# Reshaping a nanobody against PqqD

The target was coenzyme PQQ synthesis protein D (PqqD) from Synechococcales: MSFQRLMTSSTKRFKQHHHAVCTELDGEVALFQSKTCDYLVLNETGSAIWKVLKAQPTLPEICKHLQDEYEVAPDECKLSVEAWLEAALEKNVIVVVDD

The starting binder was a nanobody: EVQLVESGGGLVQAGDSLRLSCTASGRTSSIFLAAWFRQAPGKEREFVSVISWYGGATDYADSVRGRFSISADSAKNTVYLQMNSLKPEDTAVYYCAVVPRSSDGVLILGSNDMHWGQGTQVTVSS

A model of the two together, with the target as the first chain:
Amino acid sequence: MSFQRLMTSSTKRFKQHHHAVCTELDGEVALFQSKTCDYLVLNETGSAIWKVLKAQPTLPEICKHLQDEYEVAPDECKLSVEAWLEAALEKNVIVVVDD
Amino acid sequence: EVQLVESGGGLVQAGDSLRLSCTASGRTSSIFLAAWFRQAPGKEREFVSVISWYGGATDYADSVRGRFSISADSAKNTVYLQMNSLKPEDTAVYYCAVVPRSSDGVLILGSNDMHWGQGTQVTVSS
């Protein structure tokens, strides 16, 4: 499924990949995918998204959480979350939840 | 910048154990993750193990799971790889690598941000 199709389907849920080894200090997160050796070093907003993934949210649910915690416009939030999800899927640190 | 020095390699027999060390110096406060990789003659470098520098979470390649153990001693800025039940196919140059912390406010992607040591040779004879 292409990323753009995934983004137009607001019912898809995302979860952390179990082989994405996580480290956190002072709100900063780094992820290392031990099967592909890809990694992400996350900023504050990306770390917040990562933590929300424990609830296996949809894209709208991620955006609502960020708007509740941060002063961010809805269109800026959506663009940032989409970019984050695309990068995280490409690096195999998250997966789409199977039904 | 961070410098990494691996040590503890050598020639051993199949079934033996060996402990590798990787000591970090310089800007060690910028380290988030440490990993071991290896490269056998004529093969590409492959992942062996990873540890979270601050949280202790680990993972292993399937080929070494249950035989190798990664650990860290933050007081000594050192990461270890305990290699048990060694096999001839474990023969390789073993490299230590680290993933640094981000200091900016944007998403950062890239495998070229890892810092690598010089490697230490492990040879396992049958």

The site lay mainly on target strands, where Val21, Thr23, Leu25, Ala30, Phe32, Cys37 and Tyr39 offered a largely nonpolar surface. The target's His19, Asp26, Glu28, Ser34 and Lys35 added polar and charged groups. Numbering runs sequentially along each chain, without an antibody scheme, and both chains happened to have a Phe32.

Every structure and change in binding described here was computed, not measured. Each design made one substitution in the baseline, meaning the best binder up to that point.

## The binder's loops along the target strands

The first design put tyrosine in place of the binder's Phe32, a CDR1 residue resting against target Thr23, Leu25, Glu28 and Ala30. The predicted effect on binding was negligible, and phenylalanine stayed. Tyrosine kept much the same packing and made a hydrogen bond to target Glu28, which may only have repaid the cost of taking both polar groups away from water.

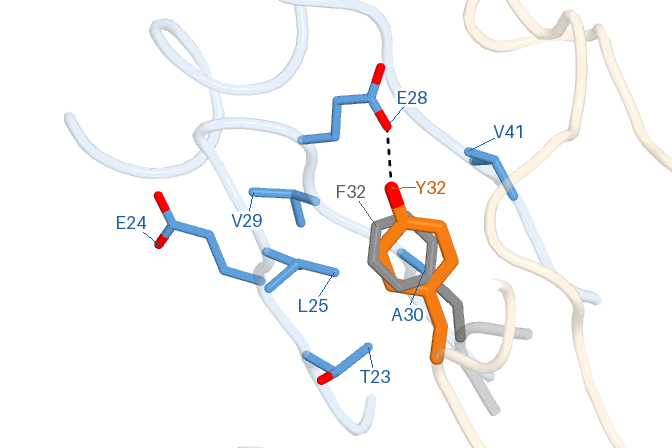
Tyrosine (orange) in place of binder Phe32 (gray), with target residues in blue, including Thr23, Leu25, Glu28 and Ala30. Here and below, any dashes link polar atoms that lie close in one sampled model; the text follows the consensus of the predictions, so the two can differ.

In CDR2, phenylalanine went in place of Tyr54, which lay against target Leu25. Modelled binding moved neither up nor down, so the baseline stood. The new ring met the same leucine, suggesting that the hydroxyl contributed little.

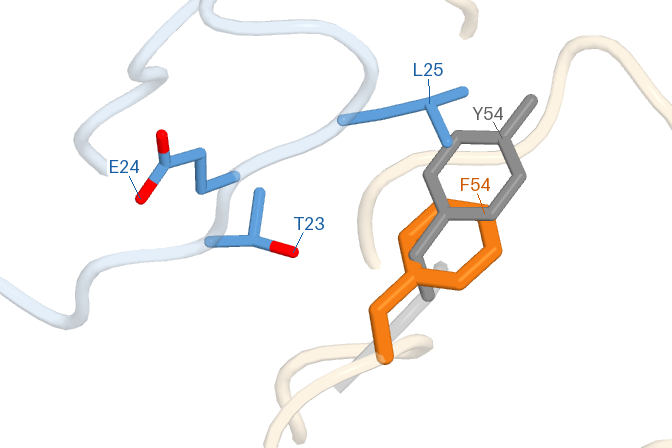
Phenylalanine in place of binder Tyr54, beside target Thr23, Glu24 and Leu25.

Next came phenylalanine in place of Ser111, a CDR3 residue that only grazed target Tyr39. This variant was predicted to associate far less readily than the baseline and was dropped. No reliable pose emerged, so there were no contacts to explain the loss. A large ring may have crowded the interface or disturbed the loop.

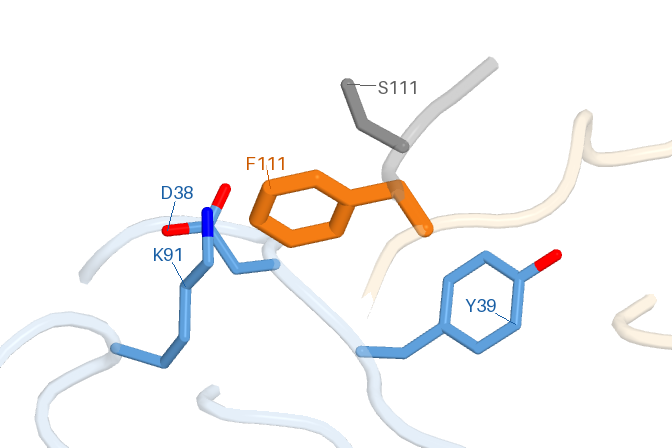
Phenylalanine in place of binder Ser111, with target Asp38, Tyr39 and Lys91.

Proline was then tried in place of Arg101, which reached from CDR3 across target Leu25 and formed salt bridges with target Asp26 and Glu28. Once the substitution was made, the predicted interaction was essentially preserved, and the baseline kept its arginine. Proline merely brushed target Glu28 and Tyr39. The salt bridges were apparently worth little overall, as is common near solvent, though a stiffer loop could have offset their loss.

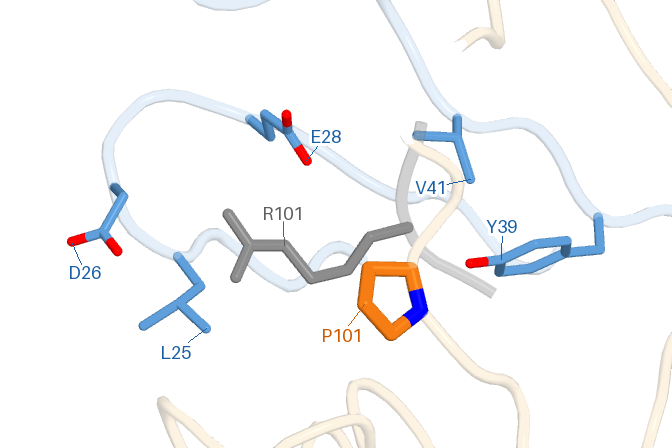
Proline in place of binder Arg101, with target Leu25, Asp26, Glu28 and Tyr39.

## Around target Thr23 and Tyr39

Alanine went in place of Ser52, a CDR2 residue that sat against target Thr23 and hydrogen-bonded to it. The prediction was favorable, and this design became the baseline. Alanine still touched the threonine, which now hydrogen-bonded to the backbone of binder Tyr54, while binder Arg101 lost its salt bridge to target Asp26. Removing the hydroxyl probably let the loop settle against the strand, exchanging a side-chain hydrogen bond for a better-placed backbone one.

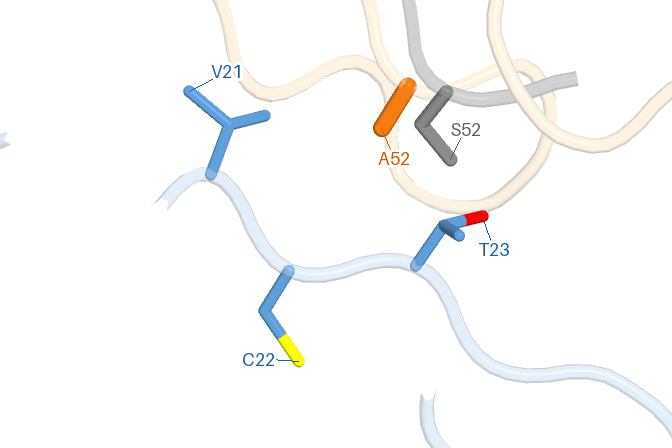
Alanine in place of binder Ser52, beside target Val21, Cys22 and Thr23.

On that background, isoleucine went in place of binder Phe32, whose ring met target Thr23, Leu25, Glu28 and Ala30 and whose backbone hydrogen-bonded to that threonine. Computed binding moved downward, and the substitution was discarded. Isoleucine kept the backbone bond and most of the packing but no longer reached target Glu28, although binder Arg101 regained target Asp26. Since tyrosine had been tolerated, a flat ring seemed to cover this patch better than a shorter, branched side chain.

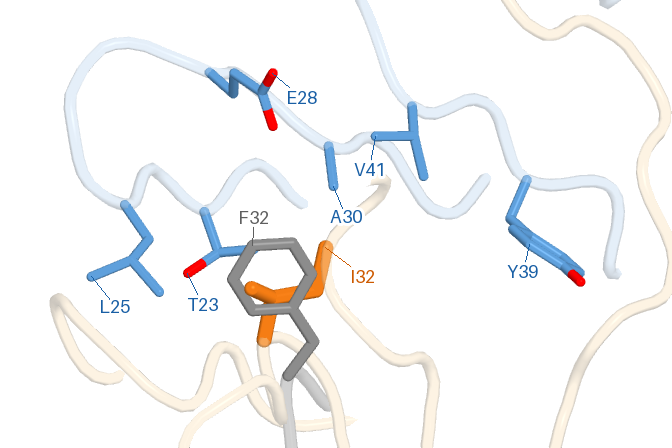
Isoleucine in place of binder Phe32, with target Thr23, Leu25, Glu28 and Ala30.

The next design had proline in place of Val99, a CDR3 residue leaning on target Tyr39. It was expected to associate about as readily as the baseline and was not adopted. Proline held the same contact amid some rearrangement of its neighbors, so one compact nonpolar residue apparently served as well as another.

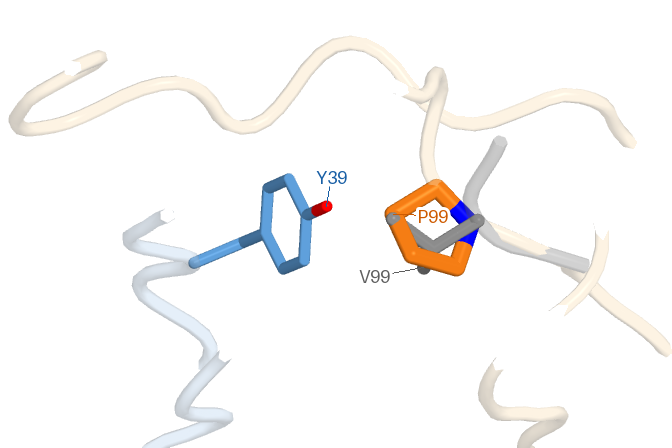
Proline in place of binder Val99, beside target Tyr39.

Back in CDR1, phenylalanine went in place of Leu33, which touched target Thr23, Phe32 and Tyr39. With this substitution made, the predicted interaction was strengthened, and Phe33 joined Ala52 in the baseline. The ring gave up target Tyr39 but spread across target Val21, Thr23, Ala30, Leu31 and Phe32. Binder Val99 also reached target Phe32, and binder Arg101 recovered its salt bridge to target Asp26. Fuller coverage of the nonpolar strand surface probably outweighed the losses next door, where binder Phe32 let go of target Leu25 and of its backbone bond to target Thr23.

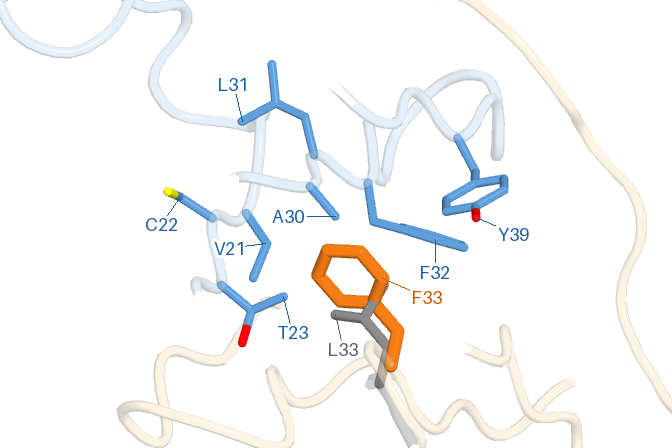
Phenylalanine in place of binder Leu33, with target Val21, Thr23, Ala30, Leu31, Phe32 and Tyr39.

Isoleucine was then tried in place of binder Val99, which now lay against target Phe32 and Tyr39. No appreciable effect was predicted, and valine remained. Isoleucine met the same aromatic residues, so its extra carbon seemed to find little more to bury.

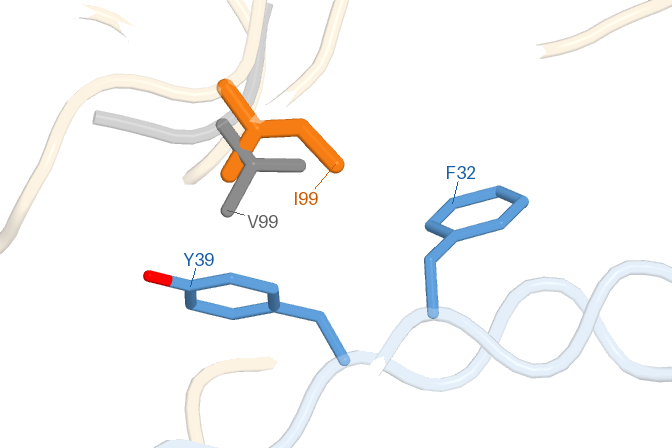
Isoleucine in place of binder Val99, beside target Phe32 and Tyr39.

## Target His19, Ser34 and the neighboring strand surface

Asparagine went in place of Asp59, a CDR2 residue that hydrogen-bonded to target His19 and Ser34 and nestled against the serine. Modelled binding moved sharply downward, so aspartate was retained. Asparagine kept the serine contacts but lost the bond to histidine, and binder Phe32 slipped off target Glu28. Aspartate and asparagine are nearly the same size, which pointed to the carboxylate itself. It is a stronger hydrogen-bond acceptor than an amide and would be especially suitable if the histidine carried some positive charge.

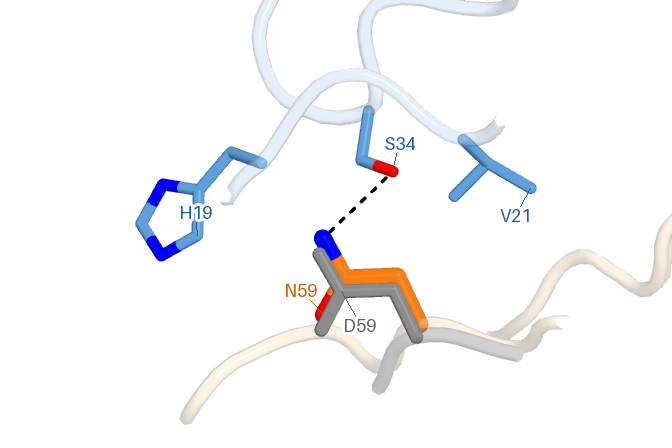
Asparagine in place of binder Asp59, with target His19, Val21 and Ser34.

Another design put threonine in place of binder Phe33, the ring spanning target Val21, Thr23, Ala30, Leu31 and Phe32. The variant was predicted to associate far less readily than the baseline and was set aside. Threonine reached only target Phe32. Small and partly polar, it presumably left most of this surface uncovered.

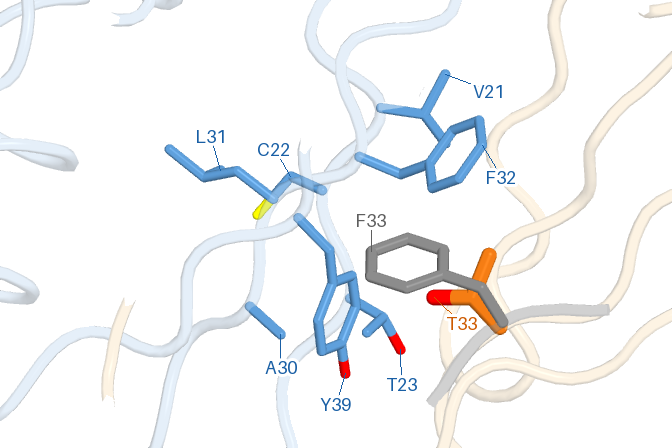
Threonine in place of binder Phe33, with target Val21, Thr23, Ala30, Leu31 and Phe32.

Glycine was also tried in place of binder Phe33, starting from the same ring contacts along the target strands. Once it was introduced, the predicted interaction was severely undermined, and phenylalanine stayed. The binder could not be placed with confidence, so any structural explanation was conjecture. Removing the side chain could have both left a cavity and loosened CDR1.

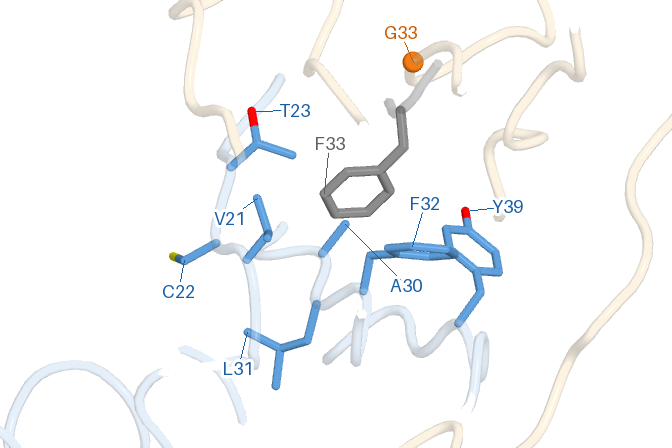
Glycine in place of binder Phe33, with target Val21, Thr23, Ala30, Leu31 and Phe32.

Isoleucine in place of binder Phe33 set an aliphatic side chain where the ring had covered that patch. The prediction was unfavorable, though less so than for threonine or glycine, and the baseline was unchanged. Isoleucine touched only target Thr23 and Phe32, and binder Val99 lost contact with the latter. Binder Phe32 regained its earlier contacts, much as in the leucine-containing design. Taken together, the variants suggested that position 33 needed the breadth of a ring as well as hydrophobicity.

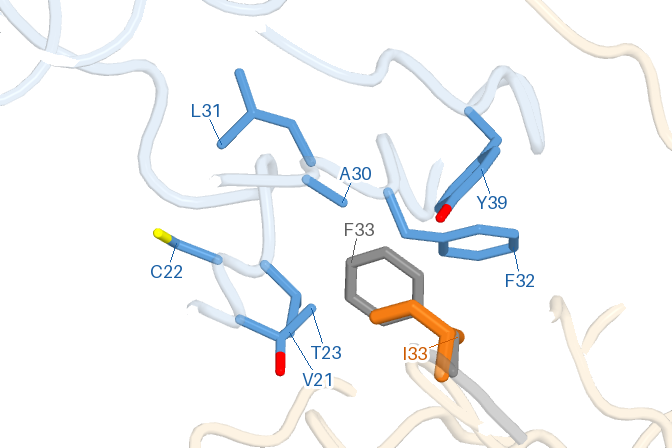
Isoleucine in place of binder Phe33, with target Val21, Thr23, Ala30, Leu31 and Phe32.

In CDR2, threonine went in place of Val50, which pressed against target Val21 and Phe32. Computed binding fell relative to the baseline, and valine was kept. Threonine has almost the same shape and touched the same residues, so lost contacts did not explain the result. The likelier cost was burying a hydroxyl against side chains that offered it no good hydrogen-bond partner.

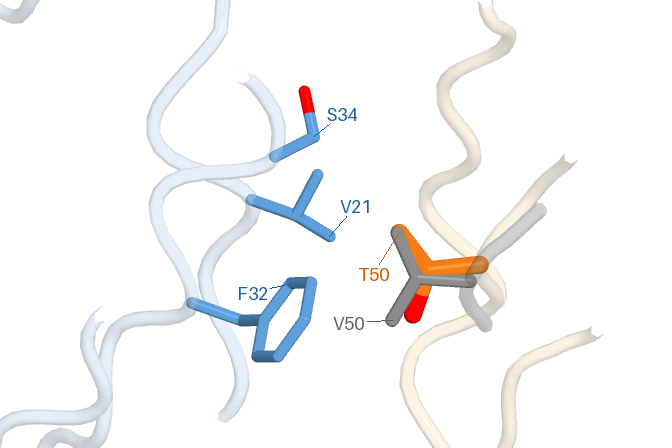
Threonine in place of binder Val50, with target Val21, Phe32 and Ser34.

## The CDR3 side of the interface

Methionine went in place of binder Leu109, which had no consistent contact with the target in this baseline. The variant was expected to associate about as readily as before and was not carried forward. Methionine did reach target Tyr39, but ordering such a flexible side chain may have cost as much as the contact returned.

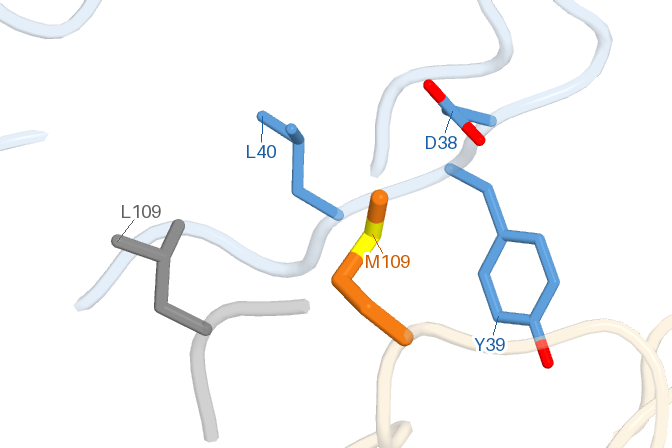
Methionine in place of binder Leu109, with the old binder overlaid on the new pose near target Asp38, Tyr39 and Leu40.

Lysine was tried in place of binder Gly110, which skimmed target Tyr39. After the substitution, the modelled interaction was much the same, and glycine remained. Lysine made only glancing contact with target Asp38 and formed no salt bridge, so its charge probably stayed in water.

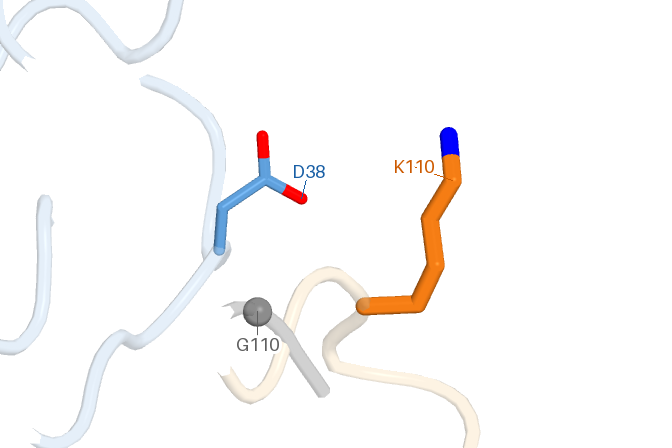
Lysine in place of binder Gly110, with the old binder overlaid on the new pose near target Asp38.

Leucine then went in place of binder Val106, which lacked a stable partner on the target. The substitution was predicted to be neutral and was not kept. The longer side chain just reached target Val41 and Leu42, presumably too lightly to bury useful surface.

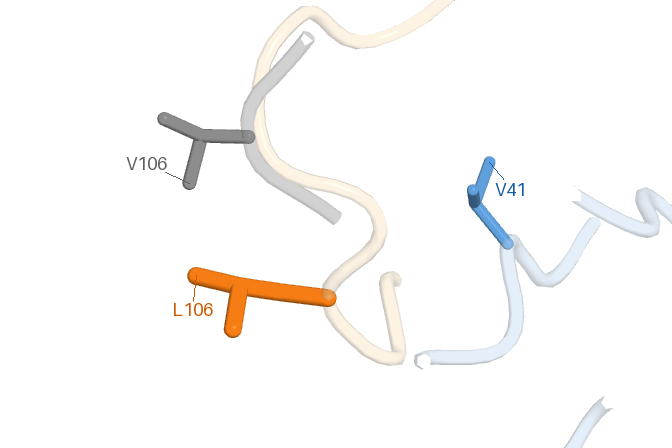
Leucine in place of binder Val106, with the old binder overlaid on the new pose near target Val41.

Glutamate in place of binder Gly110 put a negative charge where glycine had lightly touched target Tyr39. Modelled binding neither rose nor fell, leaving the baseline as it was. Glutamate likewise only grazed the tyrosine. Tolerance of either charge suggested that this position faced mostly solvent.

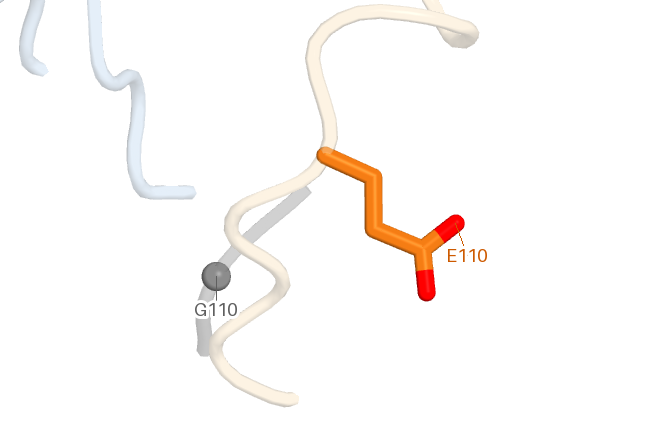
Glutamate in place of binder Gly110, with the old binder overlaid on the new pose and no target residue close enough to draw.

Lysine went in place of binder Arg101, which lay along target Leu25 and paired with target Asp26 and Glu28. This variant was predicted to associate about as readily as the baseline, so arginine stayed. Lysine retained only the salt bridge to target Glu28. As with proline earlier, the result implied that arginine's contacts contributed less than their appearance suggested.

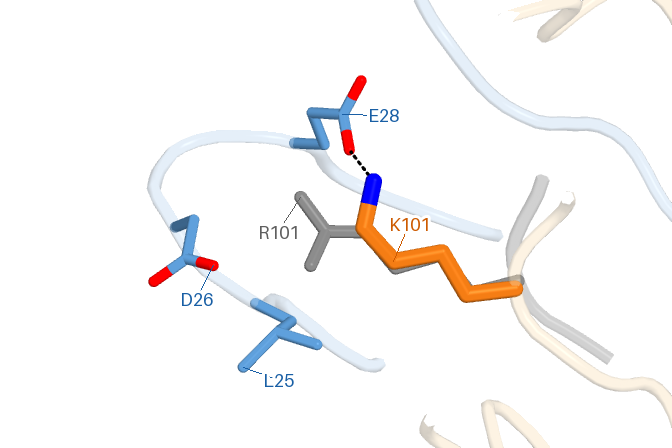
Lysine in place of binder Arg101, with target Leu25, Asp26 and Glu28.

## The interface as a whole

The best design carried alanine in place of Ser52 and phenylalanine in place of Leu33: EVQLVESGGGLVQAGDSLRLSCTASGRTSSIFFAAWFRQAPGKEREFVSVIAWYGGATDYADSVRGRFSISADSAKNTVYLQMNSLKPEDTAVYYCAVVPRSSDGVLILGSNDMHWGQGTQVTVSS

Its predicted binding was far better than that of the starting nanobody, although confidence in the modelled interface was only moderate.

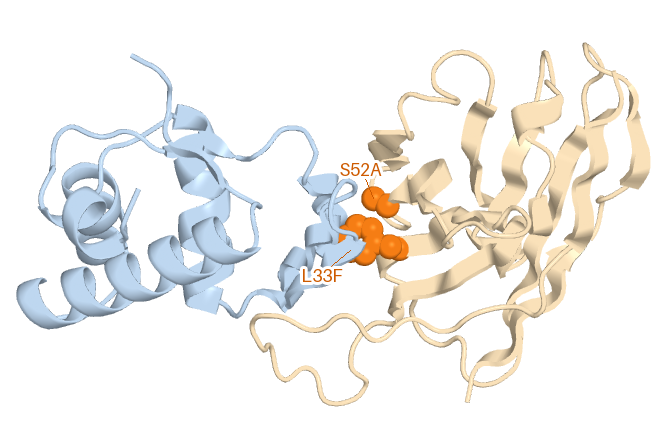
The final complex, with the target pale blue, the binder pale orange and the substituted side chains, Phe33 and Ala52, as orange spheres.

The predictions favored broad nonpolar coverage of the target strands. Binder position 33 did best with phenylalanine spread over target Val21, Thr23, Ala30, Leu31 and Phe32. Beside it, binder position 32 preferred an aromatic ring, either phenylalanine or tyrosine. In CDR2, the preferences were for nonpolar valine at 50, alanine at 52 with the nearby backbone bonding to target Thr23, and aspartate at 59 facing target His19 and Ser34. Either ring tried at binder position 54 served against target Leu25.

The binder's framework also took part, with Phe37 against target Cys37, Phe47 against target Phe32, Ser34 and Cys37, and its Asp62 paired with target Lys35. These positions were never varied, so their preferences remained unknown.

The predictions argued against smaller or aliphatic residues at binder position 33, isoleucine at 32, a hydroxyl at 50 or 52, a neutral amide at 59 and a bulky ring at 111. CDR3 positions 99, 101, 106, 109 and 110 tolerated every substitution tried without benefiting from any. Overall, the modelled target favored a close hydrophobic fit from CDR1 and CDR2, together with a well-placed carboxylate at binder position 59.